Engineer: The target is a DUF2844 domain-containing protein from Burkholderia pyrrocinia: MRISYLCRAAIIAVLAHASASHAHLGGNVSSVNTDQSVLRATRMTESAQRYTIHQMTLPRGTLVREYVSPAGVVFGVSWHGPVMPNLKQILGSYSTEAGNGAKAFREKYPGLGPVLVANSNLSMVTAGHMGGYVGHAFLRQSMPAGVTGRDIK

The starting antibody Fv, numbered sequentially along each chain, is: VH: QVQLVQSGAEVKKPGASVKVSCRASGYIAEFDIISWVRQAPGQGLEWMGWILINYDITDYSQKLQGRVTMTTDTSTNTVYMELRTLQSDDTAVYYCARIAFILRDGDVHLAMDVWGQGTTVTVSS VL: DVVMTQSPLSLPVTLGQPASISCRSSQSLKRKYGEPQLNWFQQGPGQSPRRLIYKVSNRASGVPDRFSGSGSGTDFTLKISRVEAEDVGVYYCMQTQYFPPTFGGGTKVEIK

A model of the two together, with the target as the first chain:
């Protein structure tokens, strides 16, 4: 009996770990511990009126903030610091859309200036140069009432 | 039509700080940027940095990094530029200027068009 | 930083005569797609700058057609076909293609 259930349990455990490791833009952060481990970060949690902030400090000092709605959805992320964070990790399934948008933007406006990616749902700004990187990304359709992109900083 | 209205002239002593305001009127697009540019007496234009009005995301010239801070008040669409630890060579006219990013047809378009009237800052003993 | 070099630094002109201002960048502004992000501004005495030309050759709203821009790569030119009294002031080129944005040193246009 349990060989088939063990295979299904392994698949379920893998899927559960994959779900728990989706503490990234658009994911559920009921367990932020997986992201903290992958990023090798120290973590603080702050509660605001309309969302919760999980701030992670990466080993080289970059701050990453994940903004979580009352429904448990990561609707926003921000970063500030000397080293670019792993954007593939923190943007999750939106990383391809953001990357394609950033490539298209840079072909139109080459250089080291800000990169803007925006559509009806995803908004991303990334900026910075030597010694300081800054940016944020958020999902317009997942934002709690009264929350704007300005809050994601 | 967007107009940029800056605060009045300032006289400061070395070591002080100055905070210049730039209020944007009219339509403000999501990604509109205010750049700050200064001009010392008899000199050309020097770019200082920019801020996204709606997001408080900034980038500063390396020369001024650590001495300049730009902030916004979205309730009044006002941008502030604060320059600290003033010296005599910071004497200049300080301009804010808009760089508009317009989302159109799923793409972002740059438009650069509007300058404030300038704010004279004099740093003297 | 991209250095923008203008010439001449001073340009006395007779009313009704043409004027030409050169701007050279320390790096090519050539792009795979689209036009270089090269702008021209005019600053009248005691005034803030105003944009004349964007993307090399496009006149900003309200700019007379006696102003024209041209160039590519590292070499750009602003022309005034017939100088009028209100054209006095300092003219600046500016690139916004590479961070940080940088200005030319200016060309002062004066009558006679």
């Amino acid at each position: 009996m349990r060989i088939s259930y063990l295979c299904r349990a392994a698949i379920i455990a893998v899927l559960a770990h994959a779900s728990a490791s989706h503490a990234h833009l658009g994911g559920n952060v009921s367990s932020v511990n997986t992201d903290q481990s992958v990023l090798r970060a120290t973590r603080m949690t702050e509660s605001a009126q309309r969302y919760t902030i999980h701030q992670m400090t990466l080993p080289r000092g970059t701050l990453v903030r994940e903004y979580v709605s009352p429904a448990g959805v990561v609707f926003g992320v921000s970063w500030h610091g000397p080293v670019m964070p792993n954007l593939k990790q923190i943007l999750g399934s939106y990383s391809t859309e953001a990357g394609n948008g950033a490539k298209a933007f840079r072909e139109k406006y080459p250089g080291l200036g800000p990169v803007l990616v925006a559509n009806s749902n995803l908004s991303m700004v990334t900026a910075g140069h030597m010694g300081g990187y800054v940016g944020h990304a958020f999902l317009r359709q997942s934002m709690p009432a009264g929350v704007t992109g300005r809050d994601i900083k | 039509q967007v107009q940029l209205v800056q605060s009045g002239a300032e006289v400061k002593k070395p070591g002080a700080s100055v905070k210049v305001s730039c209020r944007a009127s009219g339509y403000i697009a999501e990604f509109d940027i205010i750049s700050w540019v200064r001009q010392a007496p008899g000199q050309g234009l020097e770019w200082m940095g920019w801020i996204l009005i709606n997001y408080d995301i900034t980038d500063y010239s390396q020369k001024l990094q650590g001495r300049v801070t730009m902030t916004t008040d979205t309730s009044t669409n006002t941008v502030y530029m604060e320059l600290r630890t003033l010296q005599s060579d910071d004497t200049a006219v300080y301009y804010c200027a808009r760089i508009a990013f317009i989302l159109r047809d799923g793409d972002v378009h740059l438009a650069m068009d509007v300058w404030g009237q300038g704010t004279t800052v004099t740093v003297s003993s | 930083d991209v250095v923008m070099t203008q010439s001449p630094l001073s340009l006395p002109v007779t009313l009704g005569q043409p004027a030409s201002i050169s701007c050279r960048s320390s790096q090519s502004l050539k792009r795979k797609y689209g036009e270089p992000q090269l702008n021209w501004f005019q600053q009248g005495p005691g005034q803030s700058p105003r944009r004349l030309i964007y993307k090399v050759s496009n006149r900003a709203s309200g700019v007379p057609d006696r102003f024209s821009g041209s160039g590519s790569g590292t070499d750009f030119t602003l022309k005034i076909s017939r100088v009028e009294a209100e054209d006095v002031g300092v003219y600046y080129c500016m690139q916004t293609q590479y961070f940080p944005p940088t200005f030319g040193g200016g060309t002062k246009v004066e009558i006679k």

Analyst: All structures and binding outcomes here are computed predictions, not measurements.

Engineer: Heavy-chain L110 rests against target Y109, and light-chain F99 against target L112, G113 and H129. Say we make L110A and F99Y. Gain, loss or no real change?

Analyst: A large predicted gain, so both mutations enter the parent sequence. A110 keeps its contact with target Y109 and adds a backbone hydrogen bond to it, while Y99 hydrogen-bonds to target H129. Heavy-chain F101 also reaches target Y109, perhaps because alanine leaves room, though either mutation could carry the gain.

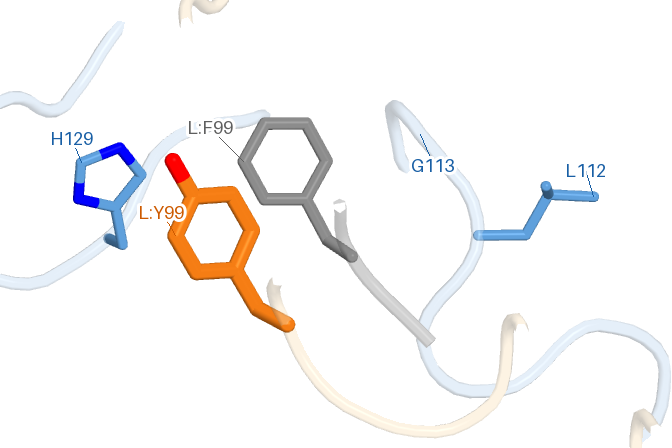
Light-chain F99Y beside target L112, G113 and H129, with the old side chain gray, the new orange and the target blue. Each close-up shows one of several predicted models, with close polar atoms joined by dashes; the text goes by what most predictions agree on, which may be fewer bonds.

Engineer: Heavy-chain Y55 contacts target V125, H136, F138 and G149, heavy-chain H109 grazes target K108 and Y109, and light-chain T96 shares a backbone hydrogen bond with target L112. True or false: Y55F, H109E and T96N would boost affinity.

Analyst: False; predicted affinity falls sharply. F55 keeps only target H136 and G149, E109 grazes target Y109, and N96 makes no lasting contact. Thinner packing and the missing bond may both contribute.

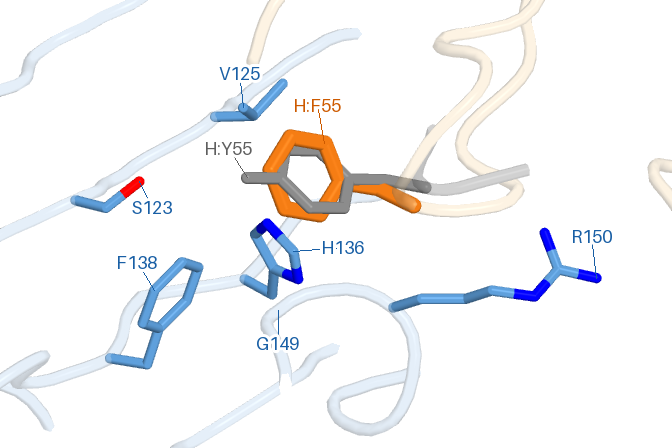
Heavy-chain Y55F near target V125, H136, F138 and G149.

Engineer: Heavy-chain E30 and D107 form salt bridges with target R140 and K108 respectively, and heavy-chain N54 brushes target R150. Is binding better with E30H, N54D and D107F?

Analyst: No, it is predicted to be far worse, with no reliable placement on the target. Removing two acids that pair with basic residues is a plausible cause.

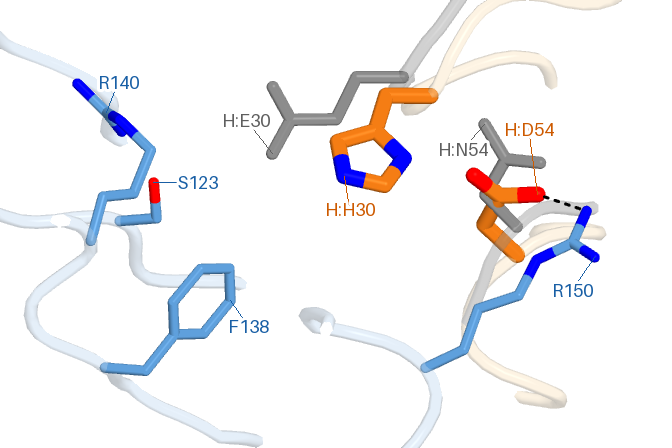
Heavy-chain E30H and N54D with target S123, F138, R140 and R150.

Engineer: Heavy-chain F31 and V108 both touch target L116 and A118. F31 also meets target V125, and V108 has a backbone hydrogen bond to target K108. Is the F31L, V108Q variant worse than the parent sequence?

Analyst: Yes, much worse in the prediction, and its pose is uncertain. A smaller side chain and a polar one probably cover this hydrophobic patch poorly.

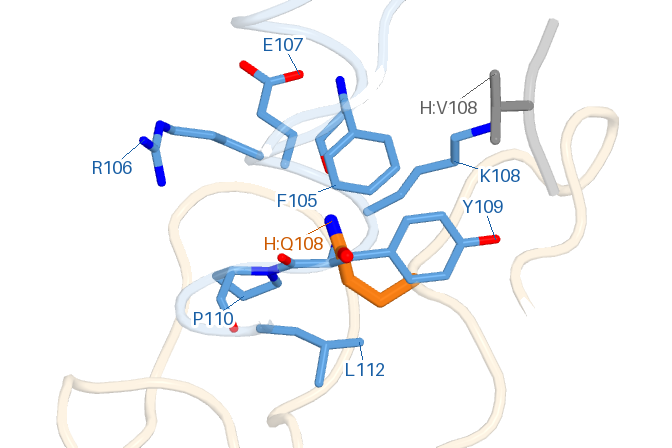
Heavy-chain V108Q, laid onto the parent pose, near target F105, K108 and Y109.

Engineer: Heavy-chain N54 skims target R150, heavy-chain D56 forms a salt bridge with it, and light-chain Q37 touches target P110. With N54V, D56I and Q37I, should we expect improvement?

Analyst: No, expect a steep decline, with no dependable model of the complex. Hydrophobic replacements may leave the charge on target R150 unpaired.

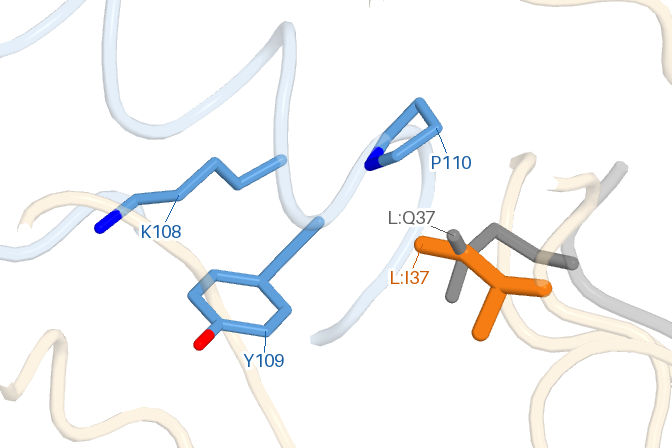
Light-chain Q37I, laid onto the parent pose, near target K108, Y109 and P110.

Engineer: Heavy-chain T58 grazes target V134, heavy-chain L103 contacts target A118 and N119, and light-chain K30 has no regular partner. Where does T58S, L103E and K30V land relative to the parent sequence?

Analyst: Above it in predicted binding, so all three carry forward. E103 forms a salt bridge with target K108, a likely contributor, while S58 and V30 change little at the interface. Heavy-chain I99 gains contact with target L112, although two backbone hydrogen bonds disappear elsewhere.

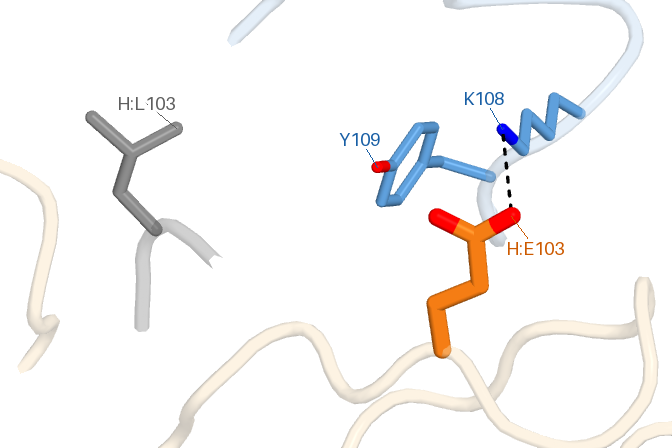
Heavy-chain L103E near target K108 and Y109, with the old binder laid onto the new pose.

Engineer: Heavy-chain I33 sits against target P114, and heavy-chain Y55 against target H136, F138 and G149. Suppose we make I33K and Y55L. Gain, loss or no real change?

Analyst: A large predicted loss, without a trustworthy pose. Lysine may bury a charge beside the proline, and leucine lacks a flat ring to lay against the target's aromatics.

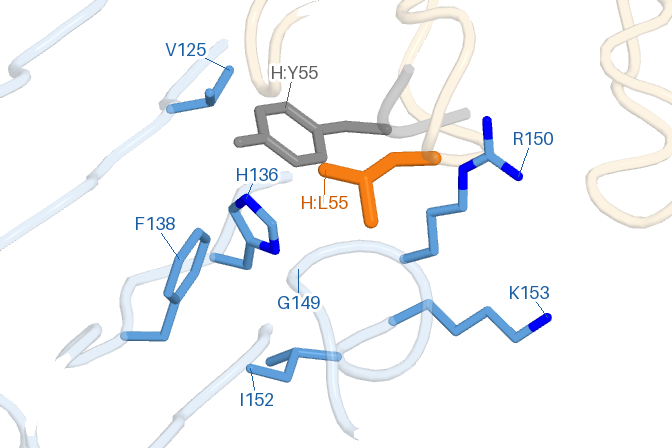
Heavy-chain Y55L near target V125, H136, F138 and G149.

Engineer: Heavy-chain Y55 has those same partners, while heavy-chain I102 and light-chain E35 have no steady ones. True or false: Y55F, I102V and E35P would raise affinity.

Analyst: False; modelled affinity drops a long way. F55 keeps its partners and adds target V125, and the other two remain unengaged. However, the binder shifts and heavy-chain E103 loses its salt bridge, possibly because the loops change shape.

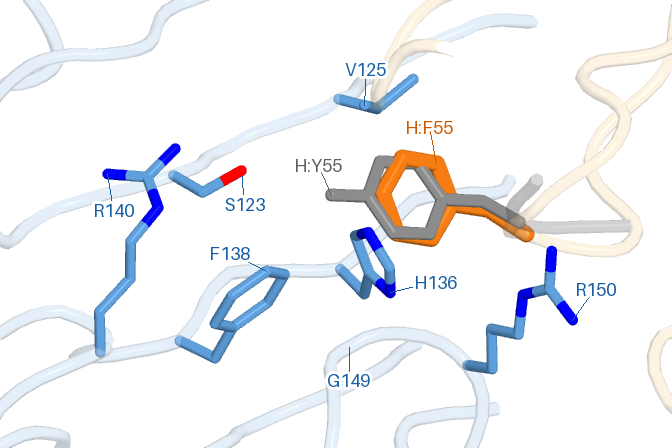
Heavy-chain Y55F among target V125, H136, F138 and R140.

Engineer: Heavy-chain I33 contacts target P114, and heavy-chain S58 brushes target V134. Does the antibody bind better with I33Y and S58V?

Analyst: No, far worse by prediction. No clear pose emerges, but tyrosine may be too bulky beside target P114.

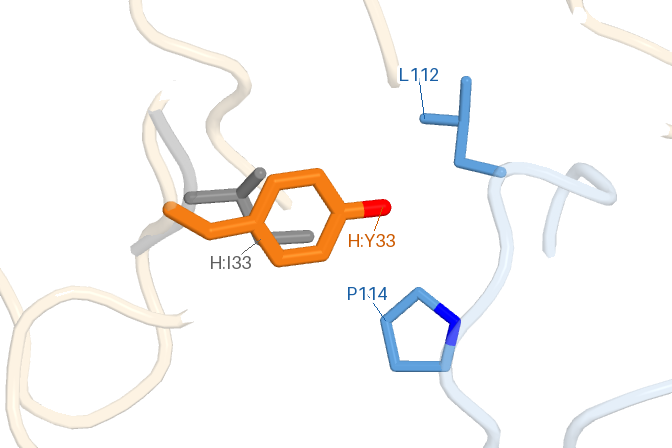
Heavy-chain I33Y, laid onto the parent pose, near target L112 and P114.

Engineer: Heavy-chain E30 pairs with target R140, and heavy-chain I99 leans on target L112. Is the E30Y, I99P variant worse than the parent sequence?

Analyst: Yes, its computed binding is much worse, and its placement is unresolved. Tyrosine cannot supply the salt bridge, and proline may distort the base of CDR-H3.

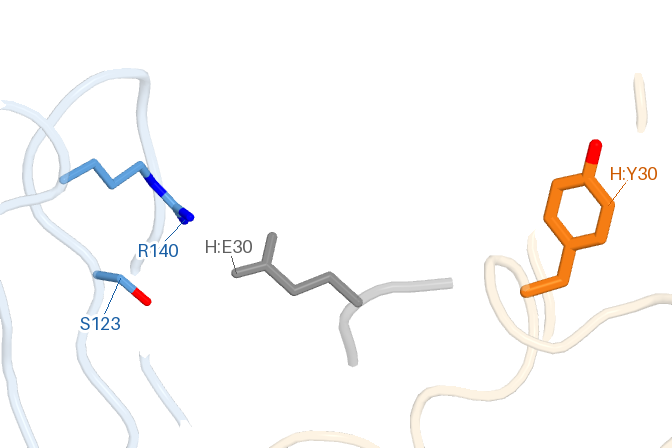
Heavy-chain E30Y, laid onto the parent pose, near target S123 and R140.

Engineer: Heavy-chain F31 covers target L116, A118 and V125, and heavy-chain W50 covers target G113, P114 and A127. If we introduce F31L and W50I, should the binder improve?

Analyst: No, expect a large decline. L31 retains only target L116, I50 retains only target P114, and heavy-chain Y55 loses target F138. The smaller side chains apparently cannot span the surface the rings cover.

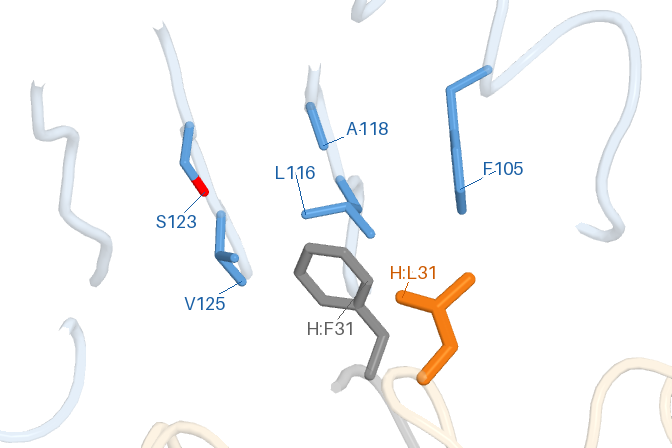
Heavy-chain F31L near target L116, A118 and V125.

Engineer: Heavy-chain E30 bridges to target R140, and heavy-chain F101 nestles among target F105, Y109, P110, L112 and L116. Where does E30M with F101I land?

Analyst: Far below the parent sequence in the prediction. The pose moves, M30 merely grazes target G149, and I101 holds only target L116. Losing both a charge pair and a central ring probably outweighs the contacts gained elsewhere.

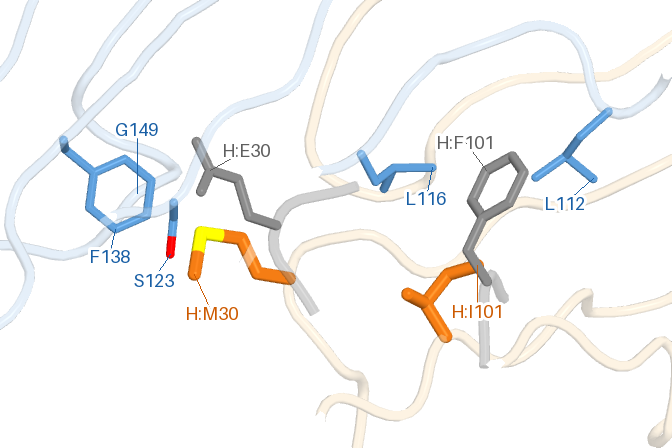
Heavy-chain F101I and E30M near target L112, L116 and G149, with the old binder laid onto the new pose.

Engineer: Light-chain K32 and Y33, in CDR-L1, make no persistent target contact. Say we engineer K32P and Y33S. Gain, loss or no real change?

Analyst: A predicted gain, and both are kept. Neither new residue engages the target. Elsewhere, heavy-chain E30 adds a hydrogen bond to target S123, and some packing contacts come and go. An effect on loop shape is possible, but the contacts do not clearly explain the result.

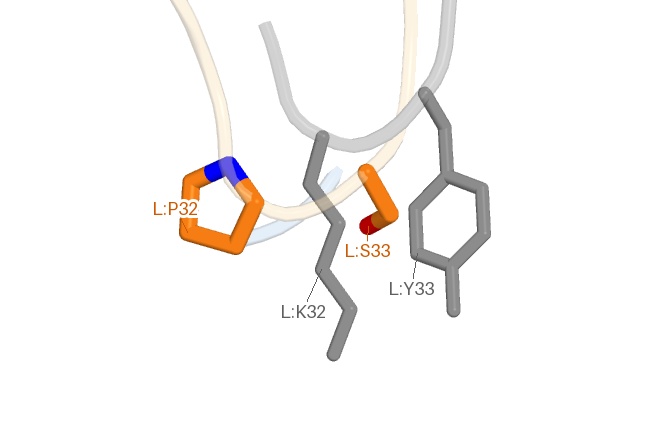
Light-chain K32P and Y33S, with no target residue close enough to draw.

Engineer: Heavy-chain D56 now only skims target R150, while heavy-chain V108 lies against target Y109 and makes a backbone hydrogen bond to it. True or false: D56Q and V108Y would boost affinity.

Analyst: False; expected affinity falls steeply, and no convincing pose remains. The tyrosine may crowd target Y109, and glutamine gives up a negative charge near target R150.

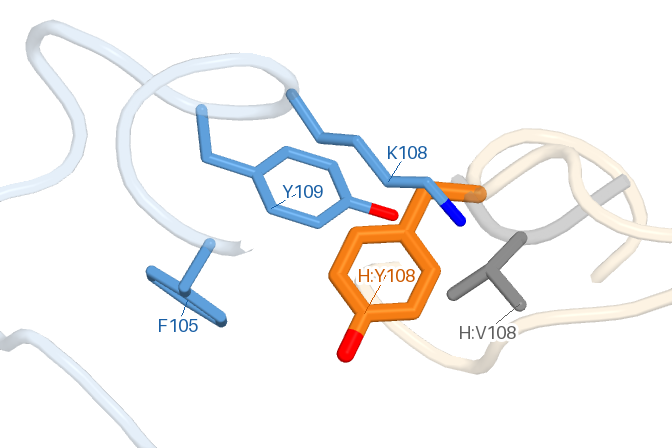
Heavy-chain V108Y, laid onto the parent pose, near target F105, K108 and Y109.

Engineer: Heavy-chain Y55 touches target V125, H136, F138, G149 and R150, and light-chain T96 grazes target G111 and L112. Is binding better with Y55F and T96N?

Analyst: No, it is predicted to be much worse. N96 makes a backbone hydrogen bond with target L112, but F55 loses target F138 and R150, and heavy-chain I99 and F101 lose target L112. Every Y55F variant fares badly, suggesting the hydroxyl matters, although that mutation never appears alone.

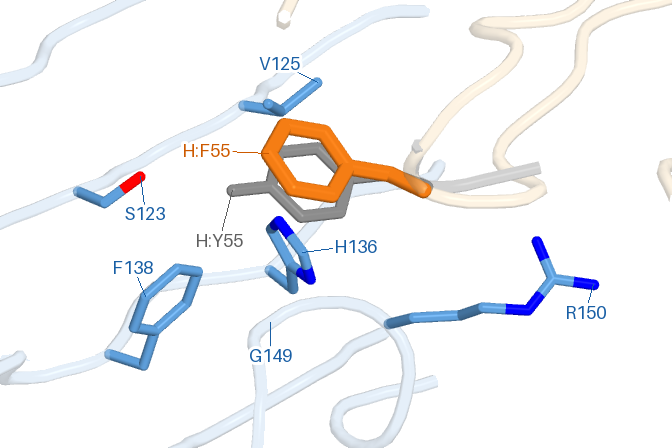
Heavy-chain Y55F beside target H136, F138, G149 and R150.

Engineer: Which design is best overall?

Analyst: The one with heavy-chain T58S, L103E and L110A and light-chain K30V, K32P, Y33S and F99Y. It has a confidently modelled interface and is predicted to bind far better than the start: VH: QVQLVQSGAEVKKPGASVKVSCRASGYIAEFDIISWVRQAPGQGLEWMGWILINYDISDYSQKLQGRVTMTTDTSTNTVYMELRTLQSDDTAVYYCARIAFIERDGDVHAAMDVWGQGTTVTVSS VL: DVVMTQSPLSLPVTLGQPASISCRSSQSLVRPSGEPQLNWFQQGPGQSPRRLIYKVSNRASGVPDRFSGSGSGTDFTLKISRVEAEDVGVYYCMQTQYYPPTFGGGTKVEIK

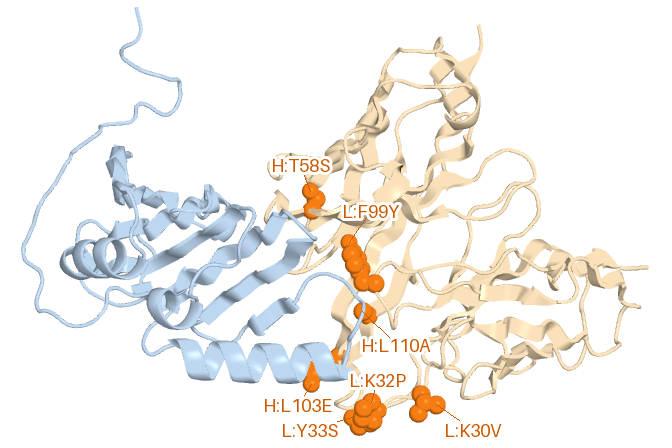
The final complex, with the target pale blue, the binder pale orange and side chains that differ from the start as orange spheres.

Engineer: What does this target want from a binder?

Analyst: The predictions favor aromatic rings on its hydrophobic surface: heavy-chain F31 on target L116, A118 and V125, heavy-chain W50 on target P114, heavy-chain Y55 on target H136 and F138, and heavy-chain F101 among target F105, Y109 and L112. They also favor an acid at heavy-chain position 30, facing target R140. Another at heavy-chain position 103 may help, though its salt bridge is not evident in the final model.

Near target Y109, compact heavy-chain V108 and A110 appear preferable, with light-chain Y99 against the adjoining target loop. Because the mutations come in groups, these preferences are inferences. The predictions argue against shrinking the interface rings, removing acids near the target's basic residues, or putting bulky or polar side chains at heavy-chain positions 33 and 108.